# Mutating a minibinder against a bacterial four-helix bundle protein

Target sequence: MESKKYRHPQIFADVLVLYKQYFQAHSNLPKLFRVTIGSEILSELSSLMRLITLANFKKENSEDWKEAISCLKDIRSRVELLKSYFFVAWEMKLISHGFYADVSNRIESISKQAARWEAWIRKQLTNNKHRS

Starting minibinder, 83 residues: ESLEEQLPELIRVLARVFNLDPDDREDLEILFAGQAKLARAEESDDDDADPEIEKIVKKIQKVFKRIFARLRKKYKKKLDEDD

Co-folded model of the target and the binder:
């Protein structure tokens, strides 16, 4: 089995798809939305990519696992805020129902992946405690 | 369609969706007072933006960043309560 270089996890790919999807829509939105909620959507998506990357590097020991859990909780809260941002856009009739449904489904998938990843890490911490 | 029609709706929606406190709502209403300048900036839509419009945009972004920082903290607290 050959040695693997760093690869982005599936949750990162899903965030990147969401980023590309919104970025393509961003320029067609009114300037007021772009400089307010739109700017925050882009900022939060960038933060998700950063936090996922940080969490993915924290795999070697219990201190790393605690940091990864902190990152994943931050990811989950930011994902909920993203849902609200897109809801605002939809409520203001700035995005179609189909676009809103698509991004909402992807955001929910990202949230579930983060929660599963966090749960897995918590099991590692429990197992590690019992080994002493 | 117009920015002037959208700004009151944006403020109303944000206040409702995020349950904004009175200070944050007042800050957004001050932004509403400047909406005519934002409408002119949207119509020109060029690289040489009016310095006065850029000041208004900076104020808008600063107010929103402050509000969203508090909202992010609230969402994180709500998540911890569910766990």
């Amino acid at each position: 089995m050959e040695s693997k270089k760093y690869r982005h996890p599936q949750i990162f790919a899903d965030v990147l798809v969401l980023y590309k999807q919104y970025f393509q829509a961003h320029s067609n939105l009114p300037k007021l939305f772009r400089v307010t909620i739109g700017s925050e959507i882009l900022s939060e998506l960038s933060s998700l990519m950063r936090l996922i990357t940080l969490a993915n590097f924290k795999k070697e020991n219990s201190e790393d696992w605690k940091e990864a859990i902190s990152c994943l909780k931050d990811i989950r809260s930011r994902v909920e805020l993203l849902k609200s941002y897109f809801f605002v856009a939809w409520e203001m009739k700035l995005i179609s129902h189909g676009f809103y449904a698509d991004v909402s489904n992807r955001i929910e998938s990202i949230s579930k992946q983060a929660a599963r990843w966090e749960a897995w890490i918590r099991k590692q911490l429990t197992n590690n405690k019992h080994r002493s | 369609e117009s920015l002037e029609e959208q700004l009151p709706e944006l403020i109303r929606v944000l206040a409702r969706v995020f349950n904004l406190d009175p200070d944050d709502r007042e800050d957004l209403e001050i932004l509403f007072a400047g909406q005519a300048k934002l409408a002119r900036a949207e119509e020109s839509d060029d690289d040489d933006a009016d310095p006065e419009i850029e000041k208004i945009v900076k104020k808008i972004q600063k107010v929103f960043k402050r509000i969203f920082a508090r909202l992010r903290k609230k969402y994180k607290k709500k998540l911890d309560e569910d766990d």

The site was mostly helical. On the target, hydrophobic residues such as L32, I37, L81, Y85, V88 and M92 lay among charged ones such as K31, E40, K73, R76 and E91. The binder faced them mainly with helices 1 and 3. All structures and binding changes here were computed, and none was measured at the bench.

## V13L

With V13L applied to the binder, predicted binding went down. In helix 1, both valine and the larger leucine lay against target V88 and E91. Binder R16 lost its salt bridge to target E91, and binder D83 traded target R76 for R122, so the cost may have been indirect. The starting design remained the running best.

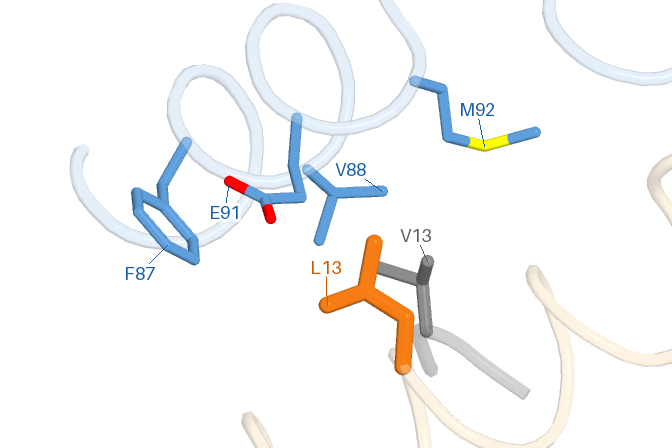
V13L beside target V88, E91 and M92, with the old side chain gray, the new one orange and target residues blue. The close-ups each come from a single predicted structure, whose polar contacts are dashed; some don't hold up in repeat predictions, and the text doesn't count them.

## V17L

V17L was predicted to be unfavorable for binding. Leucine kept this helix 1 position's contact with target F87 and added S84, but binder L14 and F18 lost target V88 and L81, respectively. The longer side chain may have disturbed its neighbors. It was dropped.

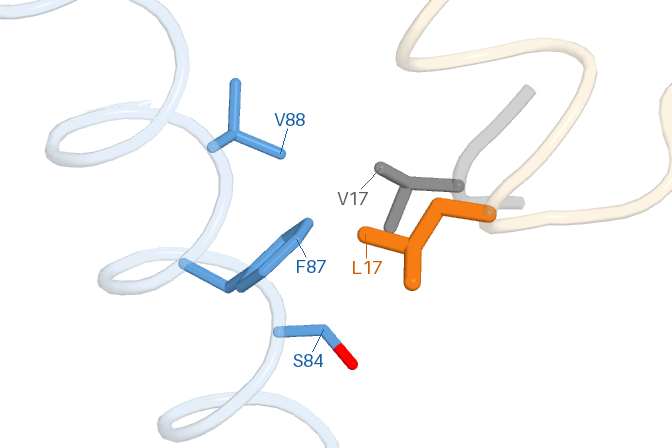
V17L with target S84, F87 and V88.

## I60K and F64L

The I60K and F64L changes hurt predicted binding and were discarded. In helix 3, binder I60 had grazed target T36, while F64 covered T36 and I37. The mutant could not be placed reliably, so the added charge and the lost ring could not be judged separately.

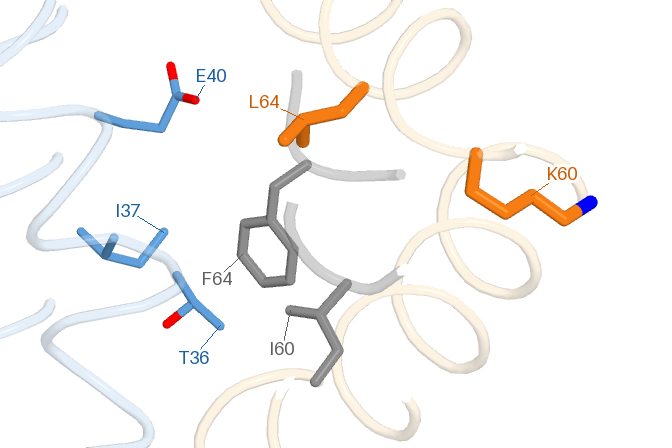
I60K and F64L with target T36, I37 and E40.

## Y75Q

With Y75Q, the modelled complex seemed more tightly bound. The helix 3 tyrosine had touched target E80 and L81 and hydrogen-bonded to S84. Glutamine gave up that bond, kept E80 and L81, and reached target S77, which also gained a backbone hydrogen bond with binder K76. A slimmer polar residue may have let the helix settle better. This became the running best.

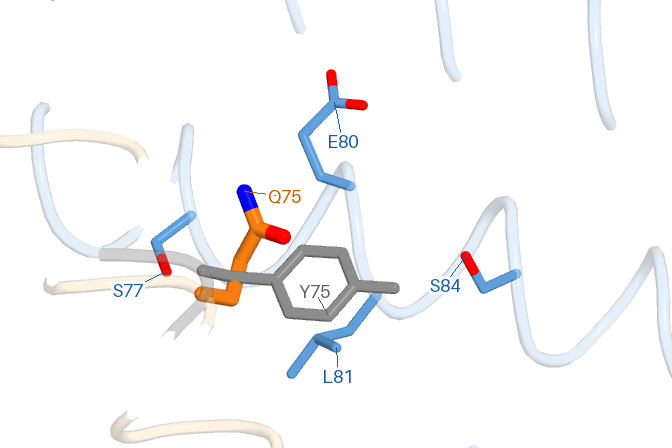
Y75Q with target S77, E80, L81 and S84.

## K76F, L79M and D80V

Of the running best and the K76F, L79M, D80V mutant, the better predicted binder was the mutant. Late in helix 3, F76 kept the backbone bond to target S77 and added packing against K73, D74 and S77. Binder M79 retained target R76 and S77 but not K73, and V80 lost aspartate's faint contact with K73. The ring plausibly added buried surface, though its share was not isolated. All three were carried forward.

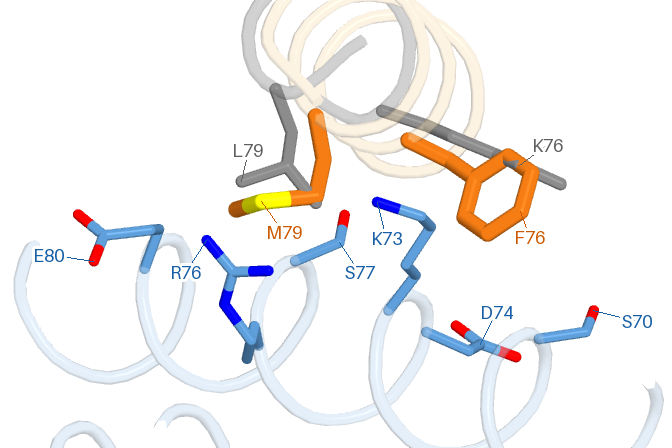
K76F and L79M with target K73, D74, R76 and S77.

## F68W and F76E

The F68W, F76E mutant's predicted affinity was far lower than the running best's. Binder F68, in helix 3, had lain across target T36, I37, E40 and Y85, and no dependable complex emerged for the mutant. Tryptophan may have crowded that patch, or glutamate may have been repelled by target D74. Neither was kept.

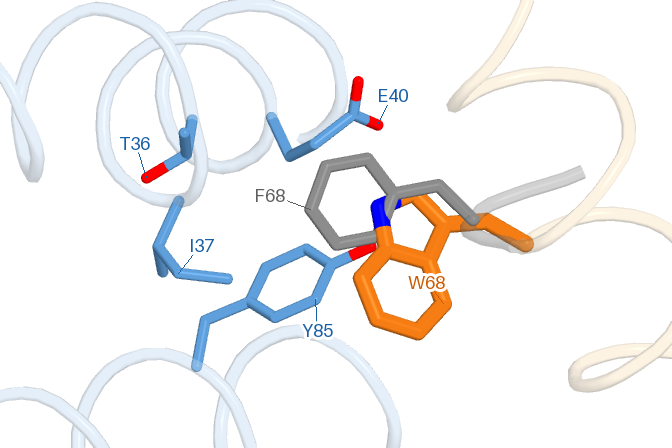
F68W with target T36, I37, E40 and Y85.

## L3I, V17D and F18I

When L3I, V17D and F18I were applied, predicted binding fell. In helix 1, I3 only brushed target L32, and D17 kept target F87 but lost V88. In the following loop, I18 lost the phenylalanine's contacts with target S84 and Y85. Thinner packing and a charge on a nonpolar patch were both plausible causes. The set was rejected.

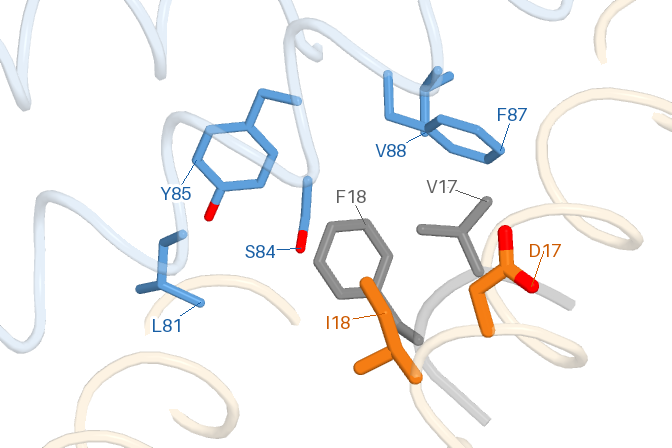
V17D and F18I with target S84, Y85, F87 and V88.

## L3F, F68L and F76W

L3F, F68L and F76W together were strongly unfavorable for predicted binding. The original residues had touched target L32, the I37 and Y85 patch, and the K73 to S77 stretch, respectively. The mutant's placement was too uncertain to show which change mattered, and the running best stood.

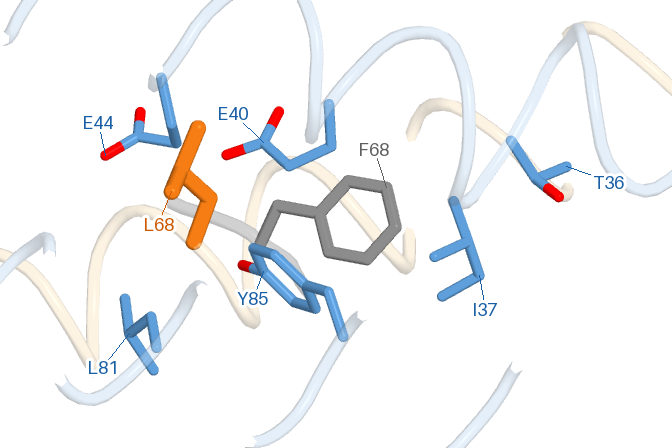
F68L, laid onto the earlier design's pose, with target I37, E40 and Y85.

## G34Y and D83N

The G34Y and D83N changes helped predicted binding. Binder position 34, in helix 2, had no lasting target contact as either residue. In the terminal loop, D83 had grazed target K73, whereas N83 hydrogen-bonded to target R76. That bond may have helped, as might replacing glycine in a helix. Both entered the running best.

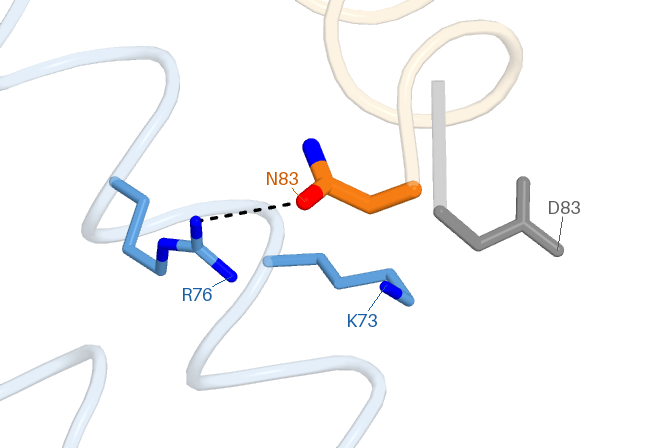
D83N with target K73 and R76.

## V17I, Q61E and K65N

With V17I, Q61E and K65N, the modelled complex seemed about as tightly bound. Isoleucine, β-branched like valine, preserved contact with target F87 and V88. In helix 3, E61 still touched target V35 but lost the hydrogen bond to its backbone, as expected without an amide donor. Binder position 65 stayed out of contact. Nothing was adopted.

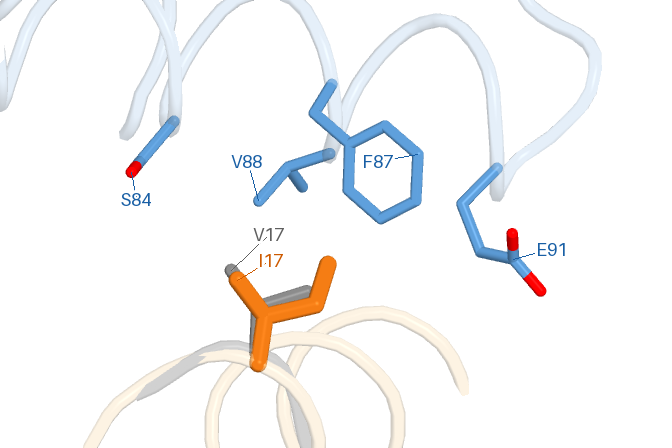
V17I with target F87 and V88.

## L10M, D21S and Q61E

Between the running best and the L10M, D21S, Q61E mutant, neither was the clearly better predicted binder. In helix 1, flexible M10 added target L32 and F33 to leucine's T36, I37 and M92. Binder E61 again lost the bond to target V35, and loop position 21 stayed off the interface. The running best was retained.

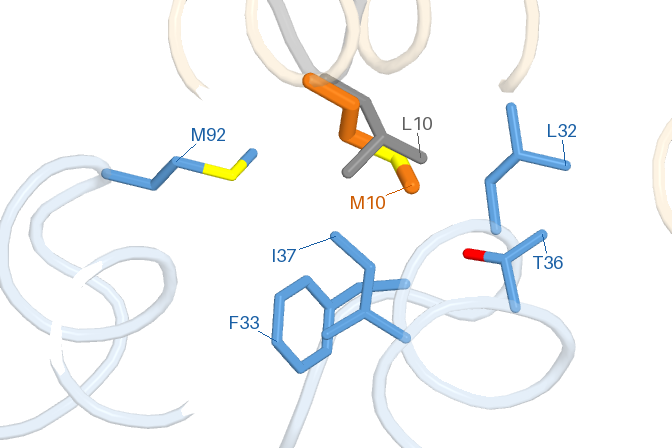
L10M with target L32, F33, T36, I37 and M92.

## E9L, L71E and R72M

The E9L, L71E, R72M mutant's computed affinity was far lower. Binder position 9 touched target M92 either way. In helix 3, E71 put a charge against hydrophobic target L81, while M72 lost arginine's salt bridges to target E40 and E44. Binder L3 and Q6 also lost their hold on target K31 and L32. Either helix 3 mutation could have been costly, and all three were dropped.

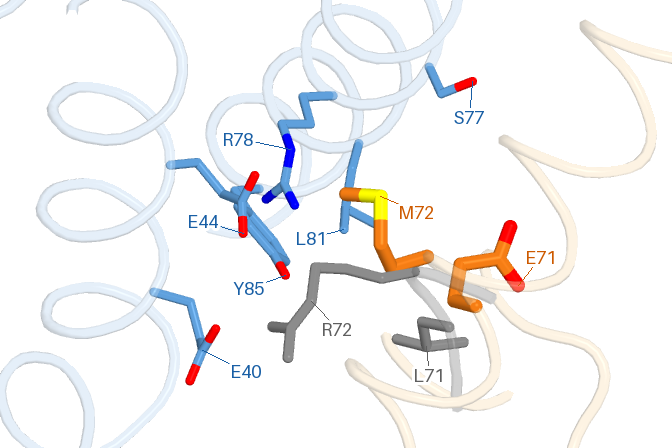
L71E and R72M with target E40, E44, R78 and L81.

## L10S and E54K

With L10S and E54K applied, predicted binding dropped sharply. Small, polar S10 lost target T36 and I37 and scarcely reached M92. In helix 3, K54 forfeited the salt bridge to target K31. The binder shifted, and its L3 and Q6 contacts were lost too. Both lost packing and charge reversal may have contributed, and neither mutation was kept.

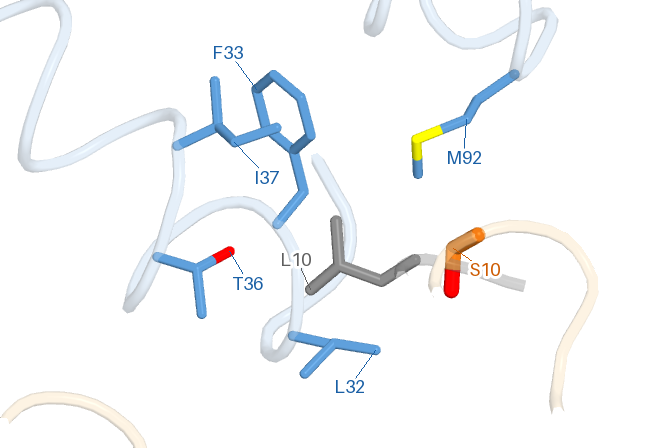
L10S with target T36, I37 and M92.

## V13L and E54D

V13L with E54D was roughly neutral for predicted binding. Binder L13 matched valine's contacts with target V88, E91 and M92, and the shorter D54 still formed a salt bridge with target K31. The earlier cost of V13L was not apparent in this context. The running best was unchanged.

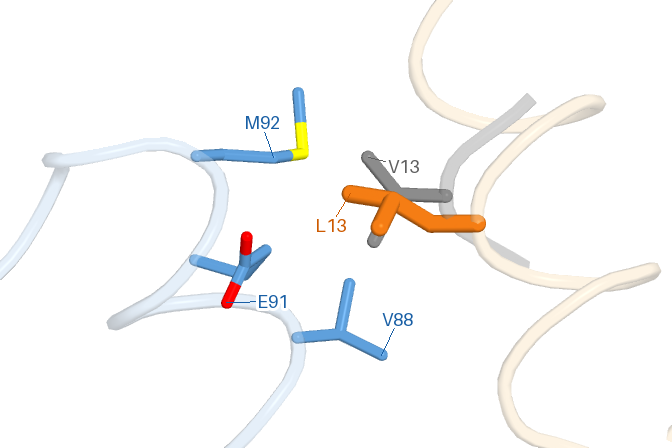
V13L with target V88, E91 and M92.

## Q61E and F64A

The Q61E and F64A changes badly hurt predicted binding and were rejected. Binder Q61 had bonded to target V35 and F64 had covered T36, but the mutant had no trustworthy bound arrangement. Q61E had appeared in neutral mutants, which cast suspicion on the lost ring, although F64A was not tested alone.

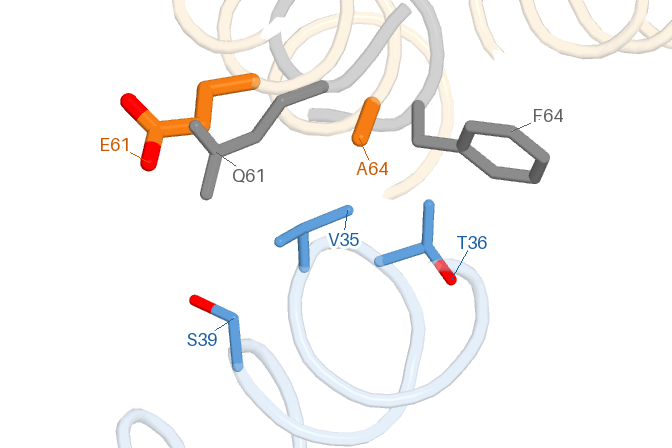
Q61E and F64A with target V35, T36 and S39.

## V13L and E26K

With V13L and E26K, the modelled complex seemed about as tight as before. Binder L13 again lay against target V88, E91 and M92. The charge reversal at binder position 26, in helix 2, involved no persistent target contact. The pair was not carried forward.

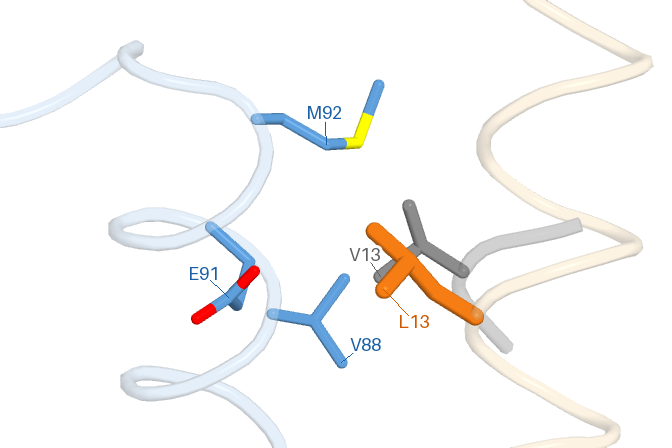
V13L beside target V88, E91 and M92.

## E9K

Neither the running best nor the E9K mutant was clearly ahead in predicted binding. Glutamate had rested against target M92, which lysine only skimmed. With no salt bridge at stake, charge seemed to matter little here. Binder E9 was retained.

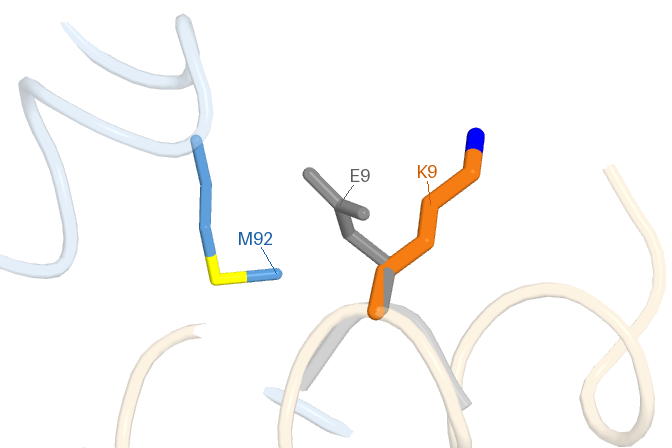
E9K with target M92.

## L10M and F32Y

The L10M, F32Y mutant's predicted affinity was about the same. Binder M10 gained target L32 and F33, kept I37 and M92, and lost T36. Binder position 32, in helix 2, remained out of contact. Broader contact again brought no evident gain, and the running best stood.

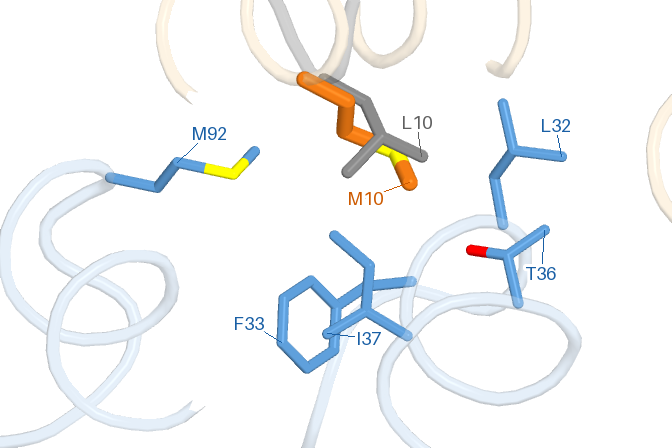
L10M among target L32, F33, T36, I37 and M92.

## What the target wants from a binder

The best design carried G34Y, Y75Q, K76F, L79M, D80V and D83N. It was predicted to bind far better than the start, with a confidently modelled interface.

Final sequence: ESLEEQLPELIRVLARVFNLDPDDREDLEILFAYQAKLARAEESDDDDADPEIEKIVKKIQKVFKRIFARLRKKQFKKMVEDN

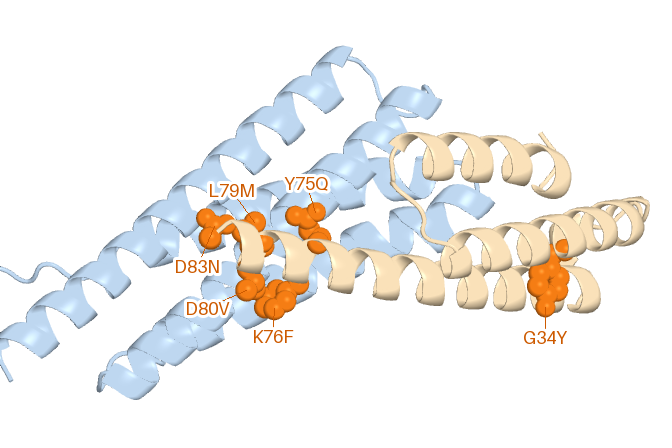
The final complex, with the target pale blue, the binder pale orange and side chains that differ from the start as orange spheres.

Along binder helix 1 and its loop, the predictions favored hydrophobic side chains: leucine or methionine at 10 against target I37 and M92, valine at 13 and valine or isoleucine at 17 over target F87 and V88, and F18 against target Y85. In helix 3, they favored keeping F64 and F68 over target T36 and I37, an acid at 54 for target K31, and R72 for target E40 and E44. Near target K73 to L81, they favored binder Q75, F76, M79 and N83.

Mutants that replaced binder F64 or F68, made position 10 small and polar, put acids at 17 or 71, or removed the salt bridges at 54 or 72 all had weaker predicted binding. These changes came in combinations, so each is a caution rather than an isolated effect. Leucine at binder 13 or 17 brought no predicted benefit, and each lowered predicted binding when tried alone.